Interviewer: The target is thioredoxin from Endozoicomonadaceae: MSVIELNDYDHFKNIKSQSDWVLLDFWASWCGPCKMMLPILDKVSEAYIGTVTTIKANVDELQPLASEFNIRGVPTLILLHKGNMVDQLVGAHPEKAVHQWLSQHIF

The starting nanobody, numbered sequentially, is: QVQLQESGGGLVQAGGSLRLSCAASGNIFRNAYMGWYRQAPGKEREFVAAIYSDTITDYADSVKGRFTISRDNAKNTVYLQMNSLKPEDTAVYYCASAVRRYWGQGTQVTVSS

In silico complex, binder last:
């Protein structure tokens, strides 16, 4: 339960201003592969509690946010540092790959 | 507050073994990321090993098969068992936790030929 579901754009702005690292998962209800990423995101968020704030955004409900990051497919993970995008990971990936990708930026 | 204390470094002959310990003074979750990194003089800090979750570990190619990372949750401690040590393993070894992104102070490992 450490993954925060975004309510609106103001919610995102508040989290971004209060968190050094943000992991942002763009997903959609029609996205089959997004189901694969859900348990992976839960585990990754637990592994980085206190360092990375993990959030998810439904692209159909938060279209301005998806547009801001030029999201062209789901799932897509966006990594922010001090409010700036530092990398993205497009598509569904195994849990180990997500850990490797994230940790190389954090450490 | 989480603080990390590395120990177990020292001088060892090539082919020898050492076990590094990283004791945490705060709450470490069972699934918290814990990692080992090393920095040789004049080089960038590099990844050595990680325990991403209770069951998932990772190693740099240069240490795979020789080093083993493990966790003792009862002692809030992560270990790095280093076997078949080589002179190129000489470095300061740092423990890291993703829970509050803490680094230890480092422990020196020196492998003589």
């Amino acid at each position: 339960m450490s993954v925060i579901e975004l309510n609106d754009y103001d919610h995102f702005k508040n989290i971004k201003s209060q968190s050094d690292w943000v992991l942002l998962d763009f997903w959609a209800s029609w996205c089959g592969p997004c189901k694969m990423m859900l348990p992976i995101l839960d585990k990754v968020s637990e592994a980085y509690i206190g360092t990375v704030t993990t959030i998810k955004a439904n692209v159909d409900e938060l279209q301005p946010l998806a547009s801001e990051f030029n999201i062209r497919g789901v799932p897509t993970l966006i990594l922010l540092h001090k409010g700036n995008m530092v990398d993205q990971l497009v598509g569904a990936h195994p849990e180990k790959a997500v850990h490797q990708w994230l940790s190389q930026h954090i450490f | 507050q989480v603080q990390l204390q590395e120990s177990g470094g020292g001088l060892v002959q090539a082919g020898g073994s050492l076990r590094l310990s990283c004791a945490a003074s705060g709450n470490i979750f069972r699934n918290a990321y814990m990692g080992w990194y090393r920095q040789a003089p004049g080089k960038e800090r590099e990844f050595v090993a990680a325990i991403y979750s209770d069951t998932i570990t990772d190693y740099a190619d240069s240490v795979k098969g020789r080093f083993t990372i493990s966790r003792d949750n009862a002692k809030n401690t992560v270990y790095l068992q280093m076997n078949s040590l080589k002179p190129e393993d000489t470095a300061v070894y740092y423990c890291a936790s993703a829970v509050r992104r803490y680094w230890g102070q480092g422990t020196q490992v020196t492998v003589s030929s």

Designer: Every structure and outcome here is a computer prediction, with nothing measured in a lab.

Interviewer: Do Y33E and R100Q undermine what the starting template does well?

Designer: Yes, severely: no reliable complex is predicted. The binder's Y33, in CDR1, lies against target A47, Y48, S103 and F107. A charged glutamate may suit that largely hydrophobic patch poorly, though R100Q could also be responsible.

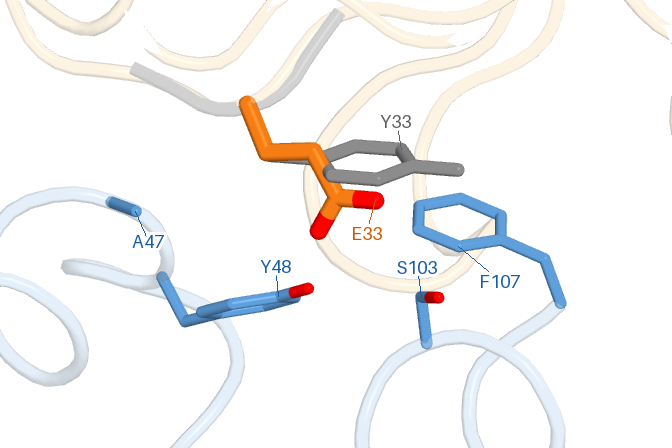
Y33E overlaid on the template's pose beside target A47, Y48, S103 and F107, with the old side chain gray, the new orange and target residues blue. Throughout, dashed lines are the polar contacts of just the one model drawn; the discussion ignores those that don't recur across predictions.

Interviewer: With Y33S and R101S, should we expect improvement?

Designer: No, expect no meaningful change. S33 keeps the backbone hydrogen bond to target A47 and still touches Y48, while CDR3's S101 gives up target T51 and I106. Neither large side chain seems essential.

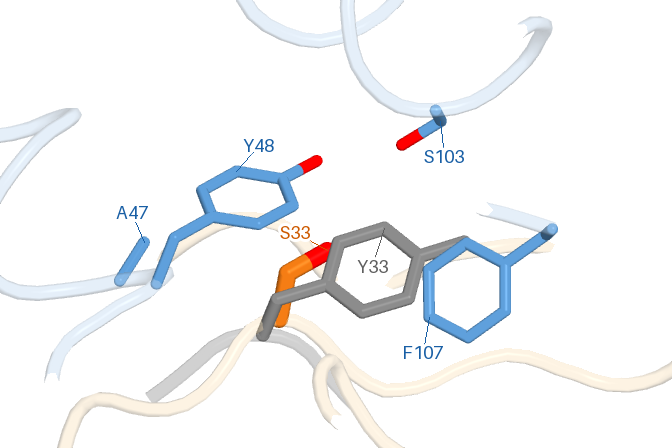
Y33S beside target A47, Y48, S103 and F107.

Interviewer: Do N31D and Y52L give better affinity?

Designer: No, far poorer predicted affinity, with no dependable pose. The binder's N31 hydrogen-bonds to target E46, which could repel aspartate. Leucine also removes the CDR2 ring resting against target K96 and H99.

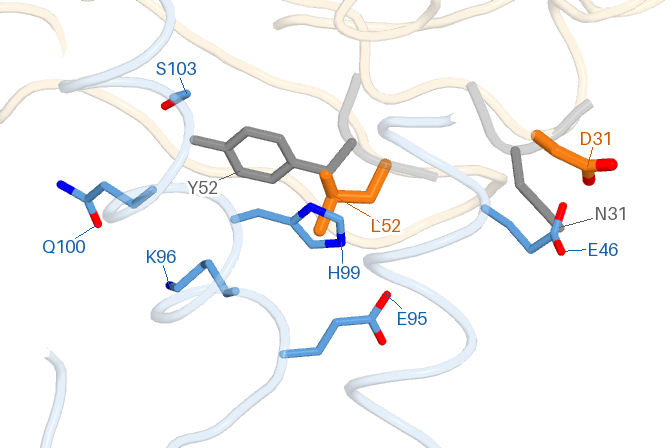
N31D and Y52L near target E46, K96 and H99.

Interviewer: With Y52H and R101W, is the complex more or less stable?

Designer: Much less stable in the prediction, which finds no convincing arrangement. Histidine is smaller and more polar than the binder's tyrosine, and tryptophan may crowd target T51 and I106.

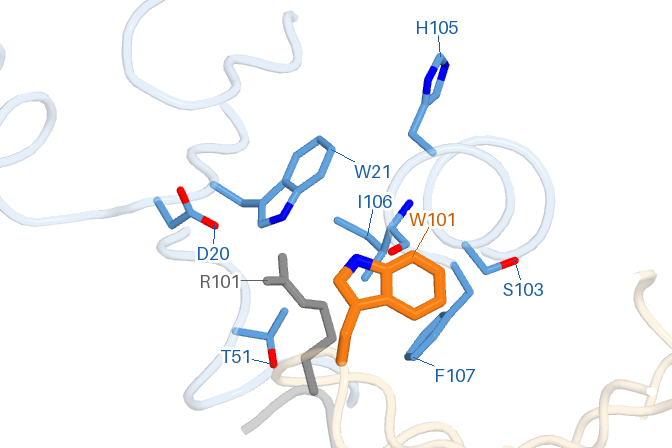
R101W overlaid on the template's pose near target W21, T51 and I106.

Interviewer: Do Y33N and I56G undermine the template?

Designer: Yes, heavily, leaving the predicted placement uncertain. Glycine removes the CDR2 side chain lying along target E95 and K96 and may loosen the loop. Since serine is tolerated at binder position 33, losing that ring alone seems an insufficient explanation.

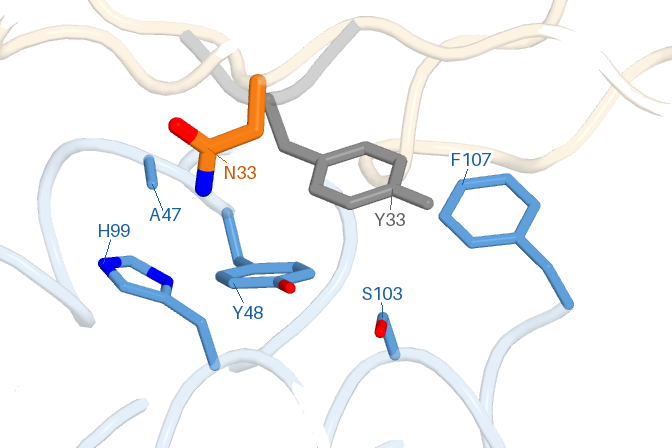
Y33N overlaid on the template's pose beside target A47, Y48 and F107.

Interviewer: Should we expect S97L and R101G to help?

Designer: No, expect a decline. Binder position 97 only grazes target F107 either way. G101 loses target T51 and I106, and the binder's N31 loses its bond to E46. S101 sheds the same contacts as G101, so glycine's flexibility or leucine's bulk may matter more.

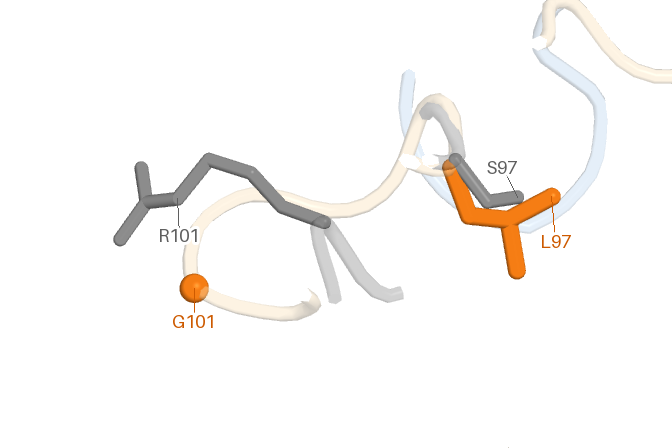
S97L and R101G, with the old binder overlaid on the new pose and no target residue near enough to draw.

Interviewer: Do Y52F and I56T improve affinity?

Designer: No, predicted affinity is about equal. The binder's F52 still meets target K96 and H99, suggesting the hydroxyl is dispensable. T56 keeps K96 but lets go of E95.

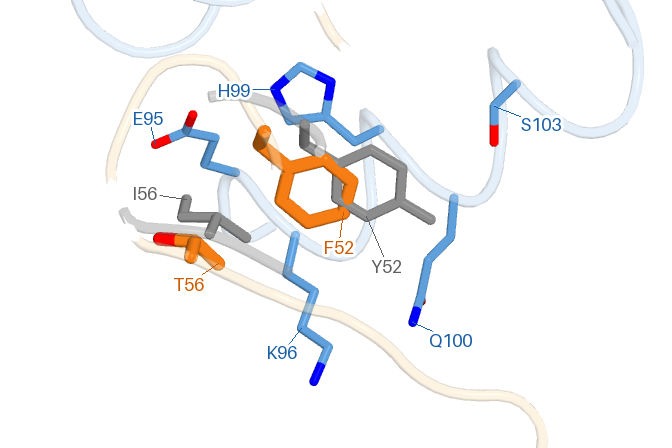
Y52F and I56T beside target E95, K96 and H99.

Interviewer: Would Y52N and R100Y make the complex more or less stable?

Designer: Far less stable, as modelled, with no trustworthy pose. Asparagine cannot supply the broad face the binder's Y52 offers target K96 and H99. Tyrosine might also disturb CDR3 where R100 hydrogen-bonds with target T51.

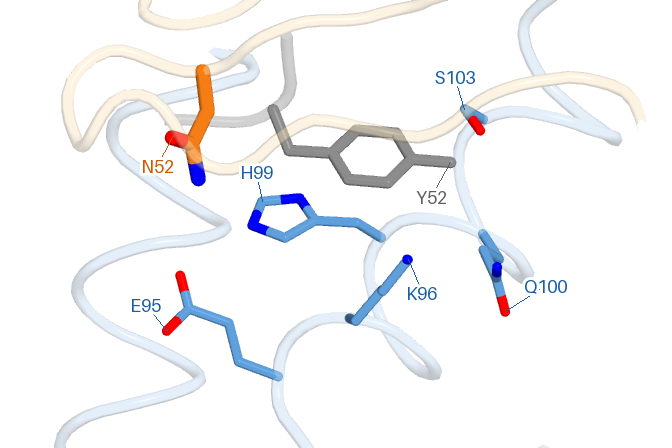
Y52N overlaid on the template's pose near target K96, H99 and Q100.

Interviewer: Do N31S and A32I undermine the template?

Designer: No, they are predicted to keep pace. S31 loses the hydrogen bond to target E46, and I32 only brushes E46, A47 and I49. The binder's R101 gains target W21 while its A98 loses F107, so the shifts may cancel.

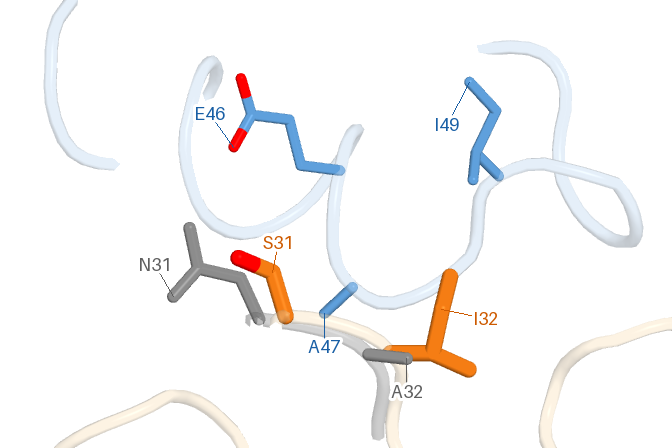
N31S and A32I beside target E46, A47 and I49.

Interviewer: Should we expect improvement from Y33M and I56L?

Designer: Yes, improvement is expected, and this becomes the template. M33 keeps the backbone bond to target A47 and nestles against A47, Y48 and F107, dropping S103. L56 retains target E95 and K96. Flexible methionine may fit the hydrophobic patch better, but neither change is tested alone.

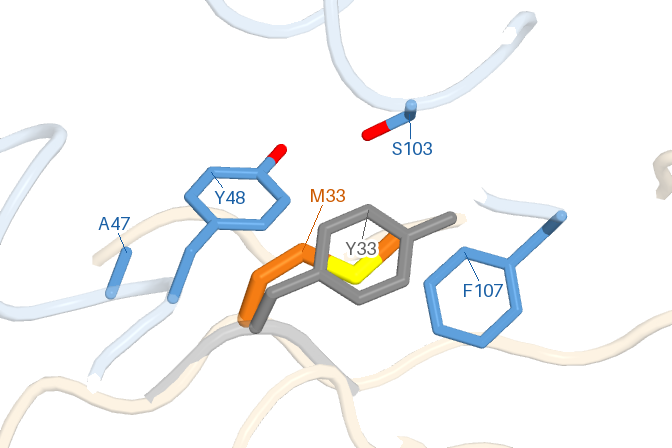
Y33M beside target A47, Y48, S103 and F107.

Interviewer: Do A98G and V99A give better affinity?

Designer: Yes, better predicted affinity, so both carry forward. G98 gives up target Y48 and F107 but keeps its hydrogen bond to T51. A99 trades contact with target I49 for a backbone-to-backbone bond with A47. Smaller side chains may let CDR3's main chain settle closer.

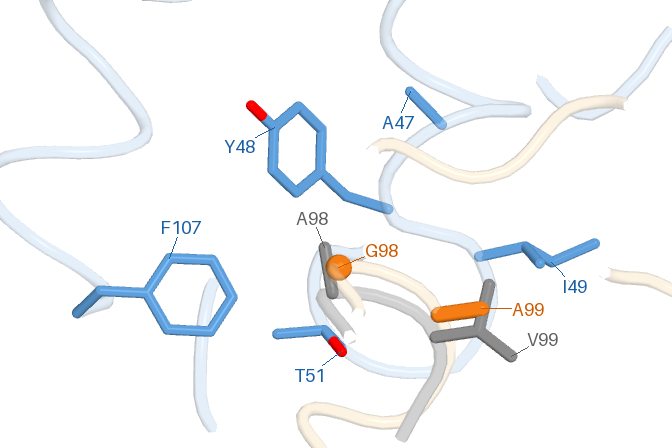
A98G and V99A near target A47, Y48, I49, T51 and F107.

Interviewer: With S53K and R100L, is the complex more or less stable?

Designer: Much less stable by prediction, with no clear docking. The binder's R100 now lies against target G50 and forms backbone hydrogen bonds with I49 and T51, which branched leucine might disrupt. Lysine near target E95 looks attractive, but also approaches K96's positive charge.

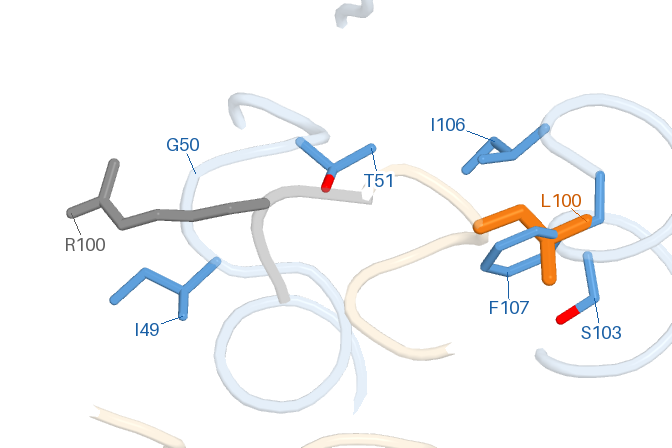
R100L overlaid on the template's pose near target I49, G50 and T51.

Interviewer: Do A32D and M33Y undermine the template?

Designer: Yes, greatly: the predicted pose becomes unreliable. Tyrosine is accommodated at binder position 33 in the starting design, so suspicion falls more on D32, which brings negative charge near target E46.

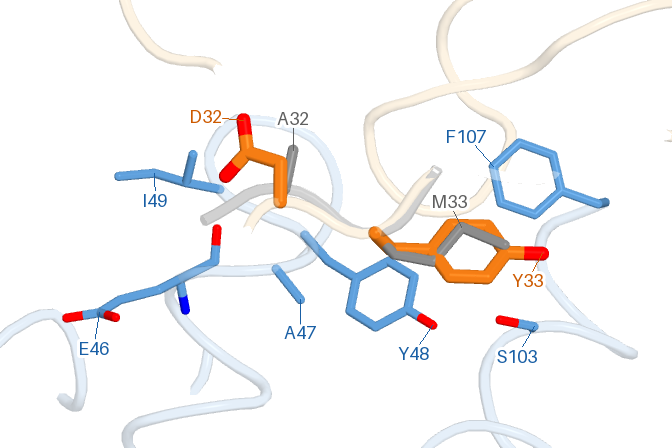
A32D and M33Y overlaid on the template's pose near target E46, A47, Y48 and F107.

Interviewer: Should we expect S97N and G98E to help?

Designer: No, expect a steep decline and no credible pose. Glutamate at binder position 98 probably pushes bulk and charge toward target Y48 and F107, endangering the bond to T51. The effect of N97, near F107, cannot be separated out.

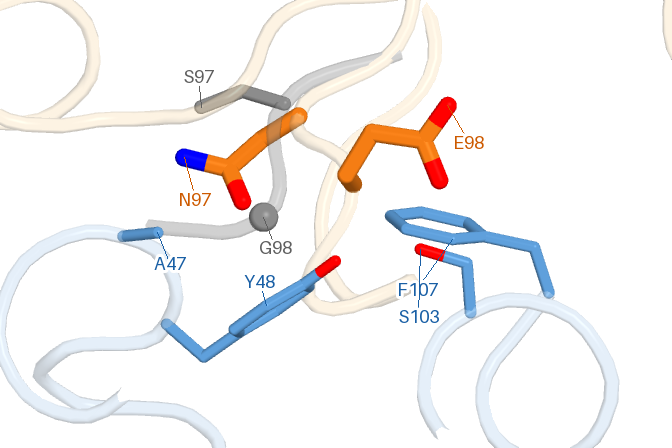
S97N and G98E overlaid on the template's pose near target Y48 and F107.

Interviewer: Do Y52S and R100L improve affinity?

Designer: No, predicted affinity is far poorer, and the placement is unresolved. Serine removes the binder ring now lying against target H99 and Q100. R100L again accompanies a collapse, though never as the only change.

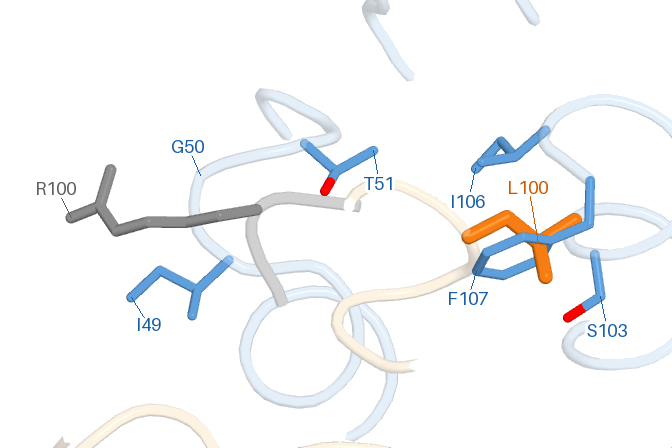
R100L overlaid on the template's pose beside target I49, G50 and T51.

Interviewer: Would L56I and R100S make the complex more or less stable?

Designer: More stable, as predicted, and both are kept. I56 holds target E95 and K96 as leucine does. S100 gives up arginine's bonds and only skims target T51, while the binder's R101 loses I106 and its bond to T51. In exchange, binder G98 pairs its backbone with target G50 and T51, and binder N31 regains E46. Small serine may let CDR3 reseat.

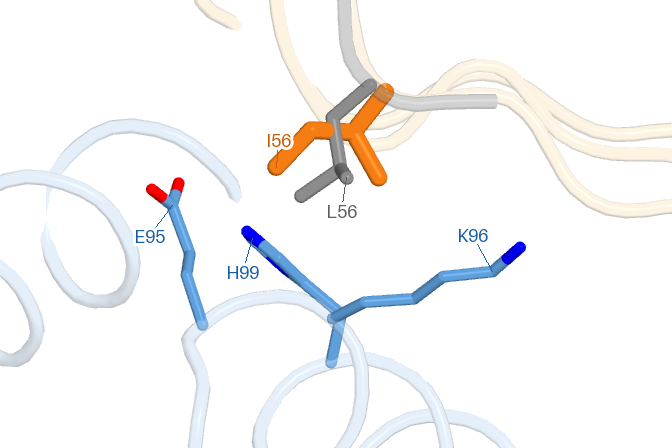
L56I beside target E95, K96 and H99.

Interviewer: Which design is best overall?

Designer: This one, with Y33M, A98G, V99A and R100S, predicted with a confident interface and far ahead of the start: QVQLQESGGGLVQAGGSLRLSCAASGNIFRNAMMGWYRQAPGKEREFVAAIYSDTITDYADSVKGRFTISRDNAKNTVYLQMNSLKPEDTAVYYCASGASRYWGQGTQVTVSS

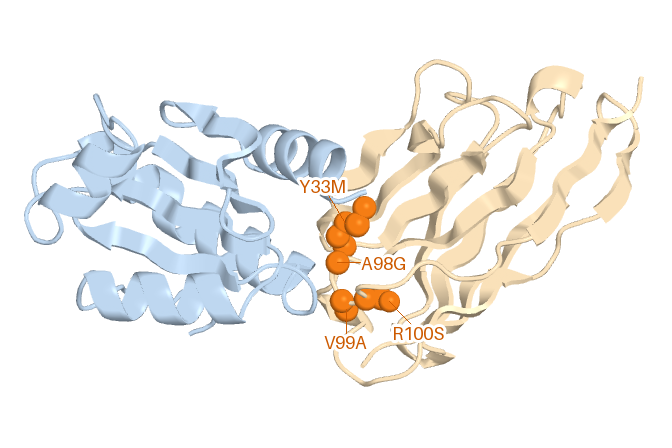
The whole complex, with the target pale blue, the binder pale orange and side chains differing from the start as orange spheres.

Interviewer: What does this target want from a binder?

Designer: The predictions favor hydrophobic cover for target F107, from binder M33, Y37, A96 and W103, with M33 also meeting Y48 and bonding to A47's backbone. They favor small residues at binder positions 98 to 100, with G98's backbone against target G50 and T51.

Along the target helix from E95 to Q100, they favor tyrosine or phenylalanine at binder position 52 and isoleucine or leucine at 56. Binder T57 hydrogen-bonds to K96, and D58 forms a salt bridge with K96 and a hydrogen bond with Q100, though neither is varied.

They disfavor acidic residues at binder positions 31 to 33 and 98, other replacements tried at 52, glycine at 56, and glutamine, leucine or tyrosine at 100. Every change comes paired, so these preferences remain inferences.